Designing a minibinder against a Deinococcus PqqD family protein

The target is a PqqD family protein from Deinococcus, or possibly one domain of it: MTHPTEQQYTAIPSIVATDLEDELVLLDPATQQIFSLNASGRAVWLALPASETQLSQRLTEAFDVTAEQAREDVSGLLRRLTSAGLVRAG

The starting design is an 85-residue minibinder: MKKKKKSSEEKILEKILRKYYKKKYEKPELVPYDPEEAIQRIKKKIEEALKNKSDEKEVEKRIRRGYQLIEILMLLEELQKAKSQ

Predicted complex (target, then binder):
């Protein structure tokens, strides 16, 4: 049957993302809230859907950061994105 | 004629070069954003592209993207005003 896999995260489809290269602007039309992701947060968003492991790897490939730090930072960002209604687990 | 195969030395060099080209890291951050501030940031990026021009086609692409973003943000700002009455 299905092998247990690492949790995937997905951008909420209604979120409008505008790429400014050094940052990403996110708009939630339902709440009319606007957010900014800095360059590393942008890299995380653009790699969705993905698991924490995949997102951490994307950061270490693009930025001068350790795998351990990237994993901690990805976990924290995903919690903030989920709390803001921008991303969902699944 | 030898088959071209990456040696362990070539793999090491490629790893070093990827590391050399990596961007400086800042912790990922999600920050709430004022639509007016977003517009100003886009205008600033357009100004920077014009000042630091090295390729007119690349500058024109950046201006085009910025104009599209400004139009979207202004529309959303108008919708926000209408909702708050």

The site includes the target's strand from I34 to L37, an acidic loop (E21, D22, E23) beside the hydrophobic L20, and a helical face bearing D73, L77, R80 and L81. The binder runs a loop and a short strand across this surface and sets its second and third helices near the acidic loop.

Every structure and binding effect here is computed, not measured. Each round makes replacements in the reference, the best design up to that point.

Problem: What does I42M do in the binder's second helix?

Solution: It is predicted to be harmless. Both hydrophobic side chains rest against target L20, so methionine seems to do the same job. The reference keeps I42.

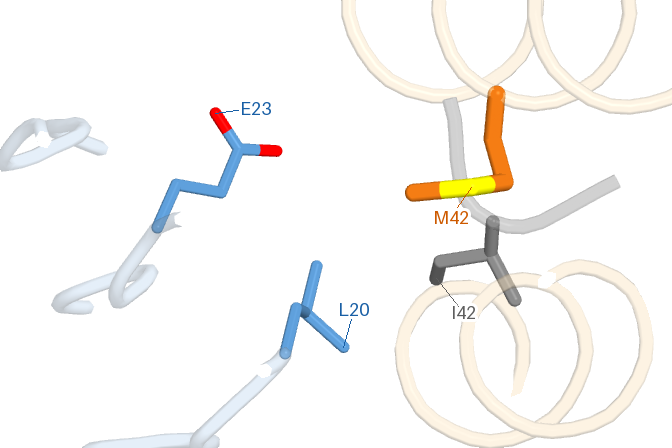
I42M near target L20 and E23, with the old side chain gray, the new one orange and target residues blue. The close-ups each come from a single predicted structure, whose polar contacts are dashed; the description keeps to bonds found in a majority of the models.

Problem: How does the charge reversal K23E fare in the binder's loop?

Solution: Predicted binding is unchanged, and K23 stays. Either residue touches target F63 and makes backbone hydrogen bonds with target A62 and D64, none of which needs a particular charge.

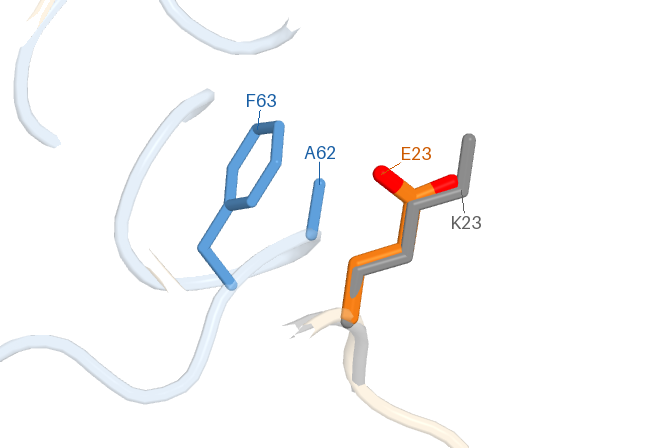
K23E beside target A62 and F63.

Problem: What happens when Y25I, L30K, P32A and Q80R are made together?

Solution: Predicted binding is greatly reduced, and the set is dropped. The variant has no reliable placement on the target. In the reference, binder Y25 lies against target S40, F63 and V65 and hydrogen-bonds to D73, while binder L30 nestles among target F35, L37, R80, L81 and L86. Losing either could be costly, but the four replacements cannot be separated.

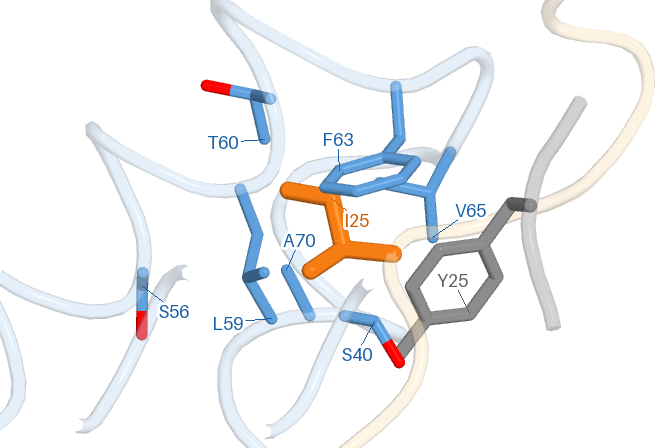
Y25I, with the variant laid onto the earlier pose, near target S40, F63 and V65.

Problem: What about R62I, in the third helix?

Solution: This is predicted to be helpful and becomes the reference. The arginine has no stable partner on the target, whereas isoleucine leans on target E21, and binder K45 now touches target E23. A closer fit along the acidic loop may explain the gain.

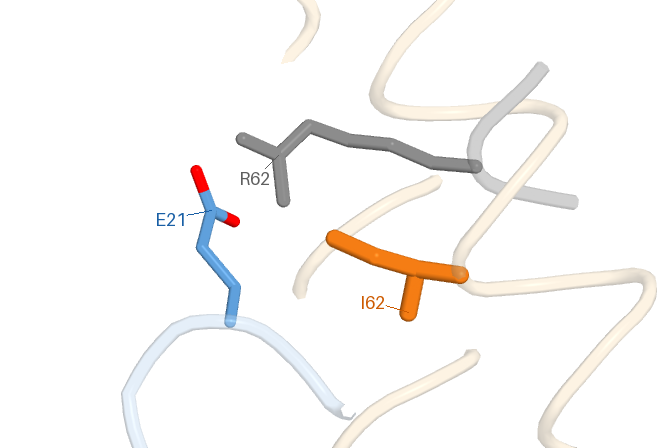
R62I beside target E21.

Problem: Does the conservative loop replacement K22R matter?

Solution: It leaves predicted binding unchanged, so K22 remains. Arginine gives up contact with target E61 but keeps the hydrogen bond to the target's T60 backbone and still lies along A62, F63 and D64.

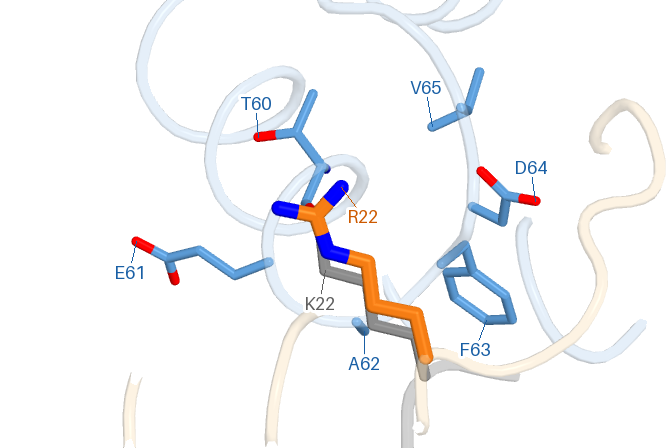
K22R beside target residues T60 to V65.

Problem: How does R65Y fare in the third helix?

Solution: It is predicted to be harmful and is discarded. The arginine hydrogen-bonds to the backbone of target D19, while tyrosine only grazes target E21. Binder R64 picks up a salt bridge to E21, but binder R41, I62 and L69 lose contacts. Tyrosine seems a poorer match for this acidic stretch.

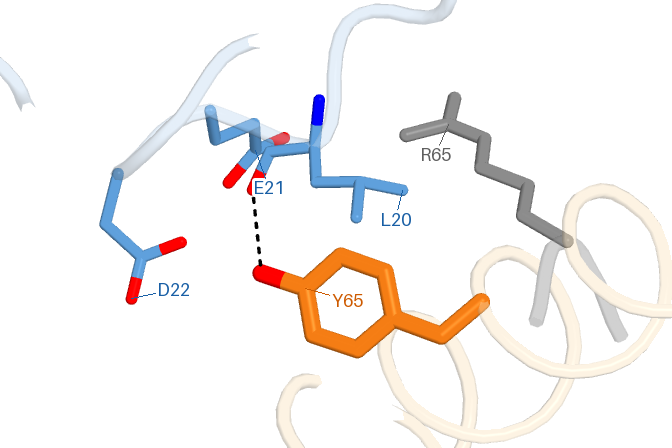
R65Y, with the old binder laid onto the new pose, near target L20, E21 and D22.

Problem: What comes of combining Y25R, K27A, P28E and L30K?

Solution: The set is predicted to be very harmful and is not kept. The model cannot dock it with any certainty. Besides changing Y25 and L30, it replaces the binder proline that sits against target S40, D73 and L77, putting an acid near D73. Both sets containing L30K also alter Y25, so no single replacement can take the blame.

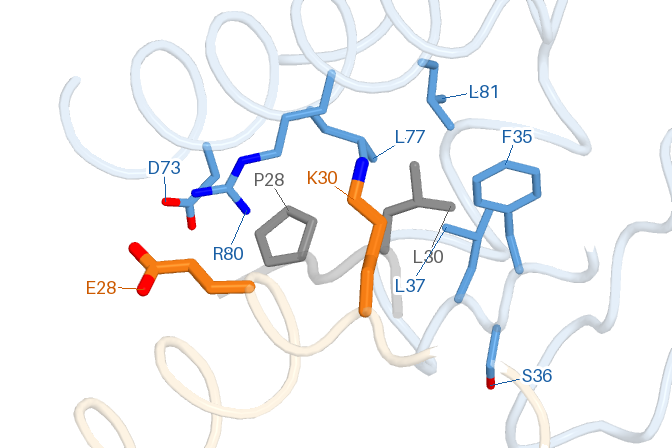
L30K and P28E near target F35, L37, D73, L77, R80 and L81.

Problem: What is the joint effect of K3Y, Y33L, Q40E and K45F?

Solution: Predicted binding is improved, and all four enter the reference. Binder positions 3 and 40 make no lasting target contact before or after. L33 keeps the backbone pairing with target I34 and touches I34, F35 and S36. F45 trades a salt bridge to target D22 for contact with target L20 and E21. Covering L20 may help, though this round cannot assign credit, and some contacts of binder R41, I62 and R65 are lost.

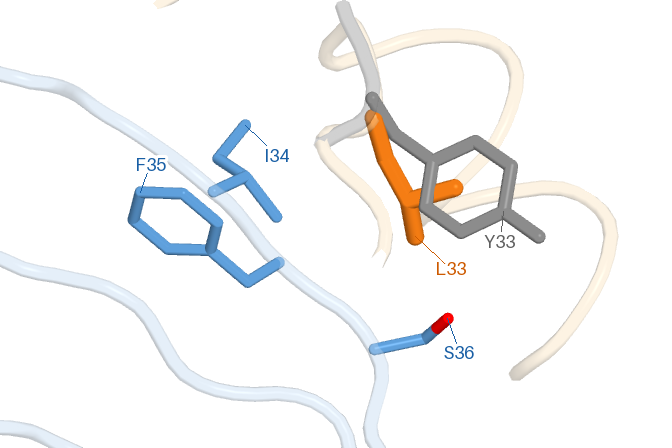
Y33L beside target I34, F35 and S36.

Problem: What does R41N do in the second helix?

Solution: It reduces predicted binding, so R41 stays. A salt bridge to target E23 becomes a hydrogen bond from a short, neutral side chain, which suggests that arginine's charge and reach count here.

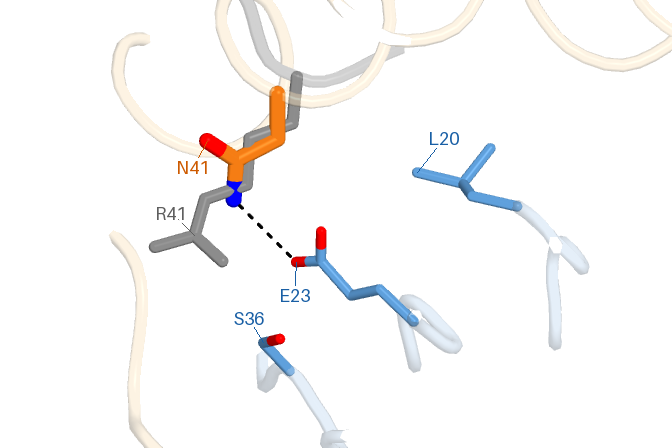
R41N near target L20, E23 and S36.

Problem: What follows from F45I, in the same helix?

Solution: Predicted binding is greatly improved, making this the reference. Isoleucine still touches target L20 but meets target E23 instead of E21. Binder K53 gains a salt bridge to target D22, I62 returns to target E21, and R65 regains the target's D19 backbone, although binder L33 loses some contact. The smaller side chain probably lets the acidic loop settle against both helices.

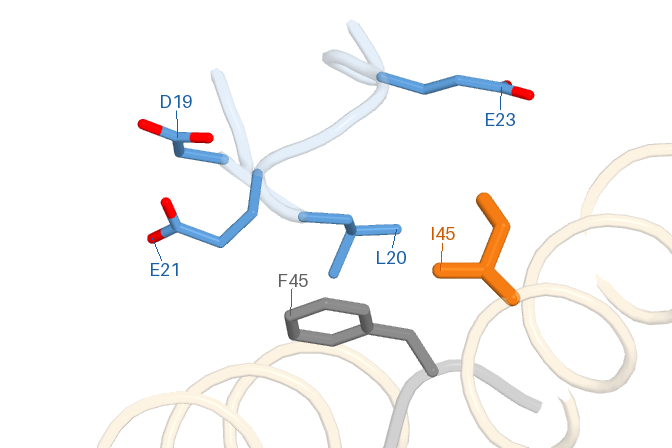
F45I near target D19, L20, E21 and E23.

Problem: How does the loop replacement K24S fare?

Solution: It is predicted to be harmless but is not adopted. Lysine and serine alike only skim target F63, so there is little to lose.

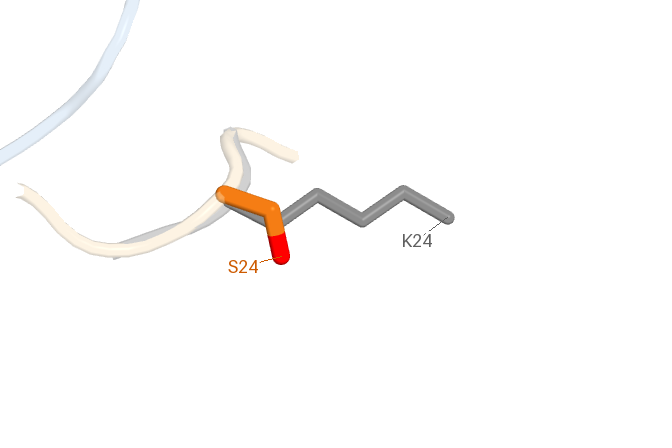
K24S, with no target residue close enough to draw.

Problem: And P32E, in the binder's strand?

Solution: Predicted binding is unchanged. Glutamate keeps proline's contact with target F35 and adds a hydrogen bond to target Q33, but the extra bond brings no evident benefit. P32 is retained.

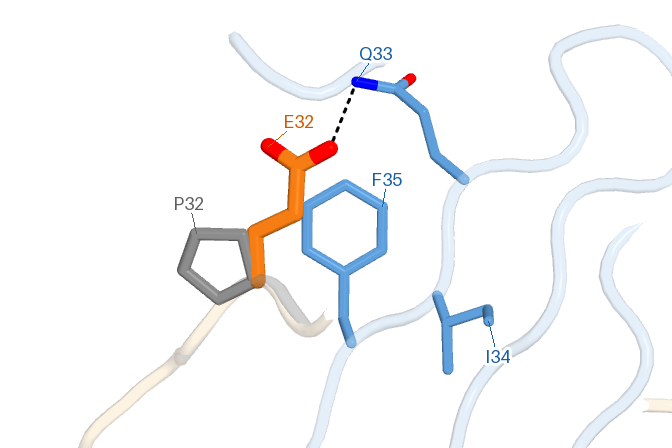
P32E beside target Q33, I34 and F35.

Problem: What happens with G66L in the third helix?

Solution: It is predicted to be very harmful, and glycine stays. Leucine presses against target L20, which glycine hardly reaches. However, binder I45, K53 and I62 lose their contacts with target E23, D22 and E21, respectively. The added bulk probably displaces the acidic loop.

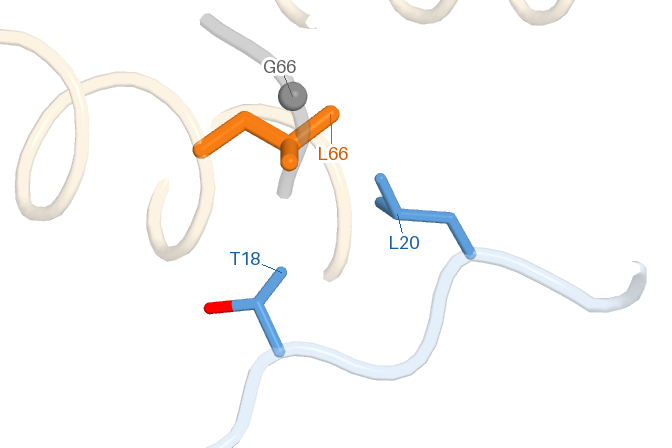
G66L near target T18 and L20.

Problem: What does R65I do, one position earlier?

Solution: Predicted binding is sharply reduced, so the reference keeps R65. Isoleucine touches target L20 but can make neither the salt bridge to target E21 nor the hydrogen bond to the D19 backbone. Together with R65Y, this suggests that the position needs arginine's polar, charged tip.

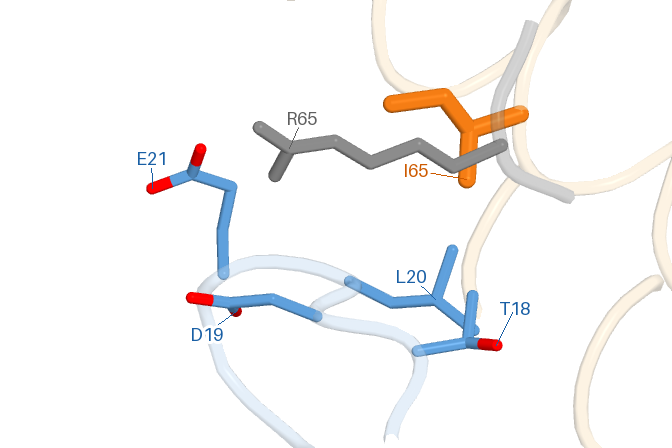
R65I near target T18, D19, L20 and E21.

Problem: How does L73P fare further along that helix?

Solution: It is predicted to be very harmful and is dropped. Leucine sits against target I34, which proline scarcely meets, and binder K53 and I62 lose touch with the acidic loop. Proline lacks a backbone NH, so it may also distort the helix.

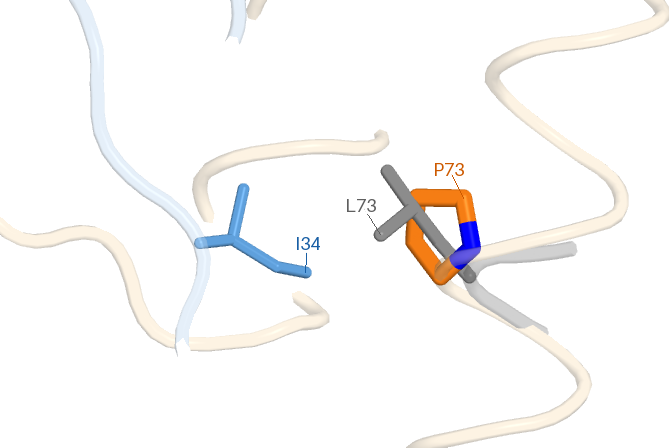
L73P beside target I34.

Problem: What about L76P, a helical turn later?

Solution: Predicted binding is reduced, and L76 remains. Leucine covers target L27 and Q32, while proline makes no consistent contact. Binder E77 reaches target Q32 instead, apparently without making up for the lost hydrophobic contact or any strain in the helix.

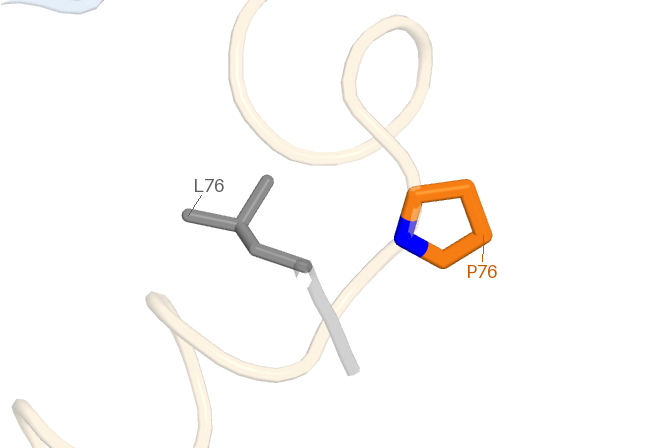
L76P, with the old binder laid onto the new pose and no target residue close enough to draw.

Problem: What is the effect of L33Y, which restores the starting loop residue?

Solution: It is predicted to be harmless, and the reference keeps L33. Tyrosine adds contact with target I34 and S36, but both residues pair with the I34 backbone, which may matter more. This hints that Y33L was not behind the earlier group's gain.

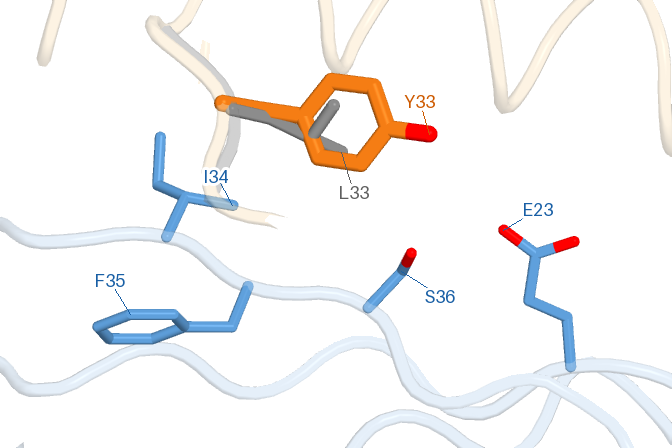
L33Y near target E23, I34, F35 and S36.

Problem: What do K23G, R41H, I45R and K53V do together?

Solution: They greatly reduce predicted binding and are discarded. Binder G23 keeps its backbone bonds but leaves target F63. H41 only hydrogen-bonds to and touches target E23, and V53 cannot bridge to target D22. R45 forms salt bridges to both acids, yet binder I42 loses target L20 and R65 loses the D19 backbone. Moving the positive charge may upset the fit, but no one replacement is isolated.

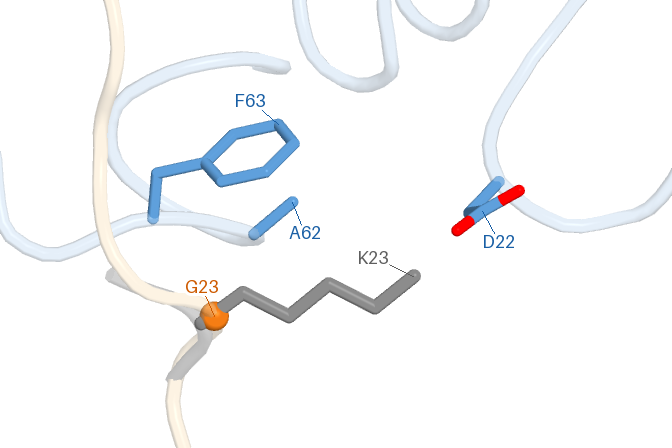
K23G, shown with target D22, A62 and F63.

The best design carries K3Y, Y33L, Q40E, K45I and R62I. Its modelled interface is confident, and its predicted binding is greatly improved over the start: MKYKKKSSEEKILEKILRKYYKKKYEKPELVPLDPEEAIERIKKIIEEALKNKSDEKEVEKIIRRGYQLIEILMLLEELQKAKSQ

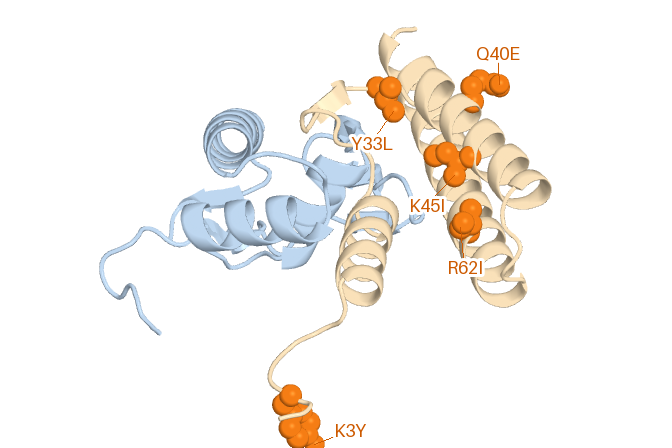
The final complex, with the target pale blue, the binder pale orange and side chains that differ from the start as orange spheres.

The predictions favor a binder that meets the target's acidic loop with both charge and shape. Arginines at binder positions 41 and 65 pair with target E23 and E21, and binder K53 reaches target D22. Between them, moderate hydrophobic side chains fit well: isoleucine or methionine at 42 and isoleucine at 45 against target L20, and isoleucine at 62 against target E21. Glycine at 66 appears to leave needed room, while leucines at 73 and 76 cover target I34 and L27.

The binder's loop and strand supply backbone hydrogen bonds to target A62, D64, N38, S36 and I34. Binder positions 22, 23, 24, 32 and 33 each tolerate the single replacement tried. Y25, P28 and L30 are worth keeping for their nonpolar contacts, although they were only changed in groups. The predictions weigh against neutral replacements for R41 or R65, bulk at 45 or 66, and proline at 73 or 76.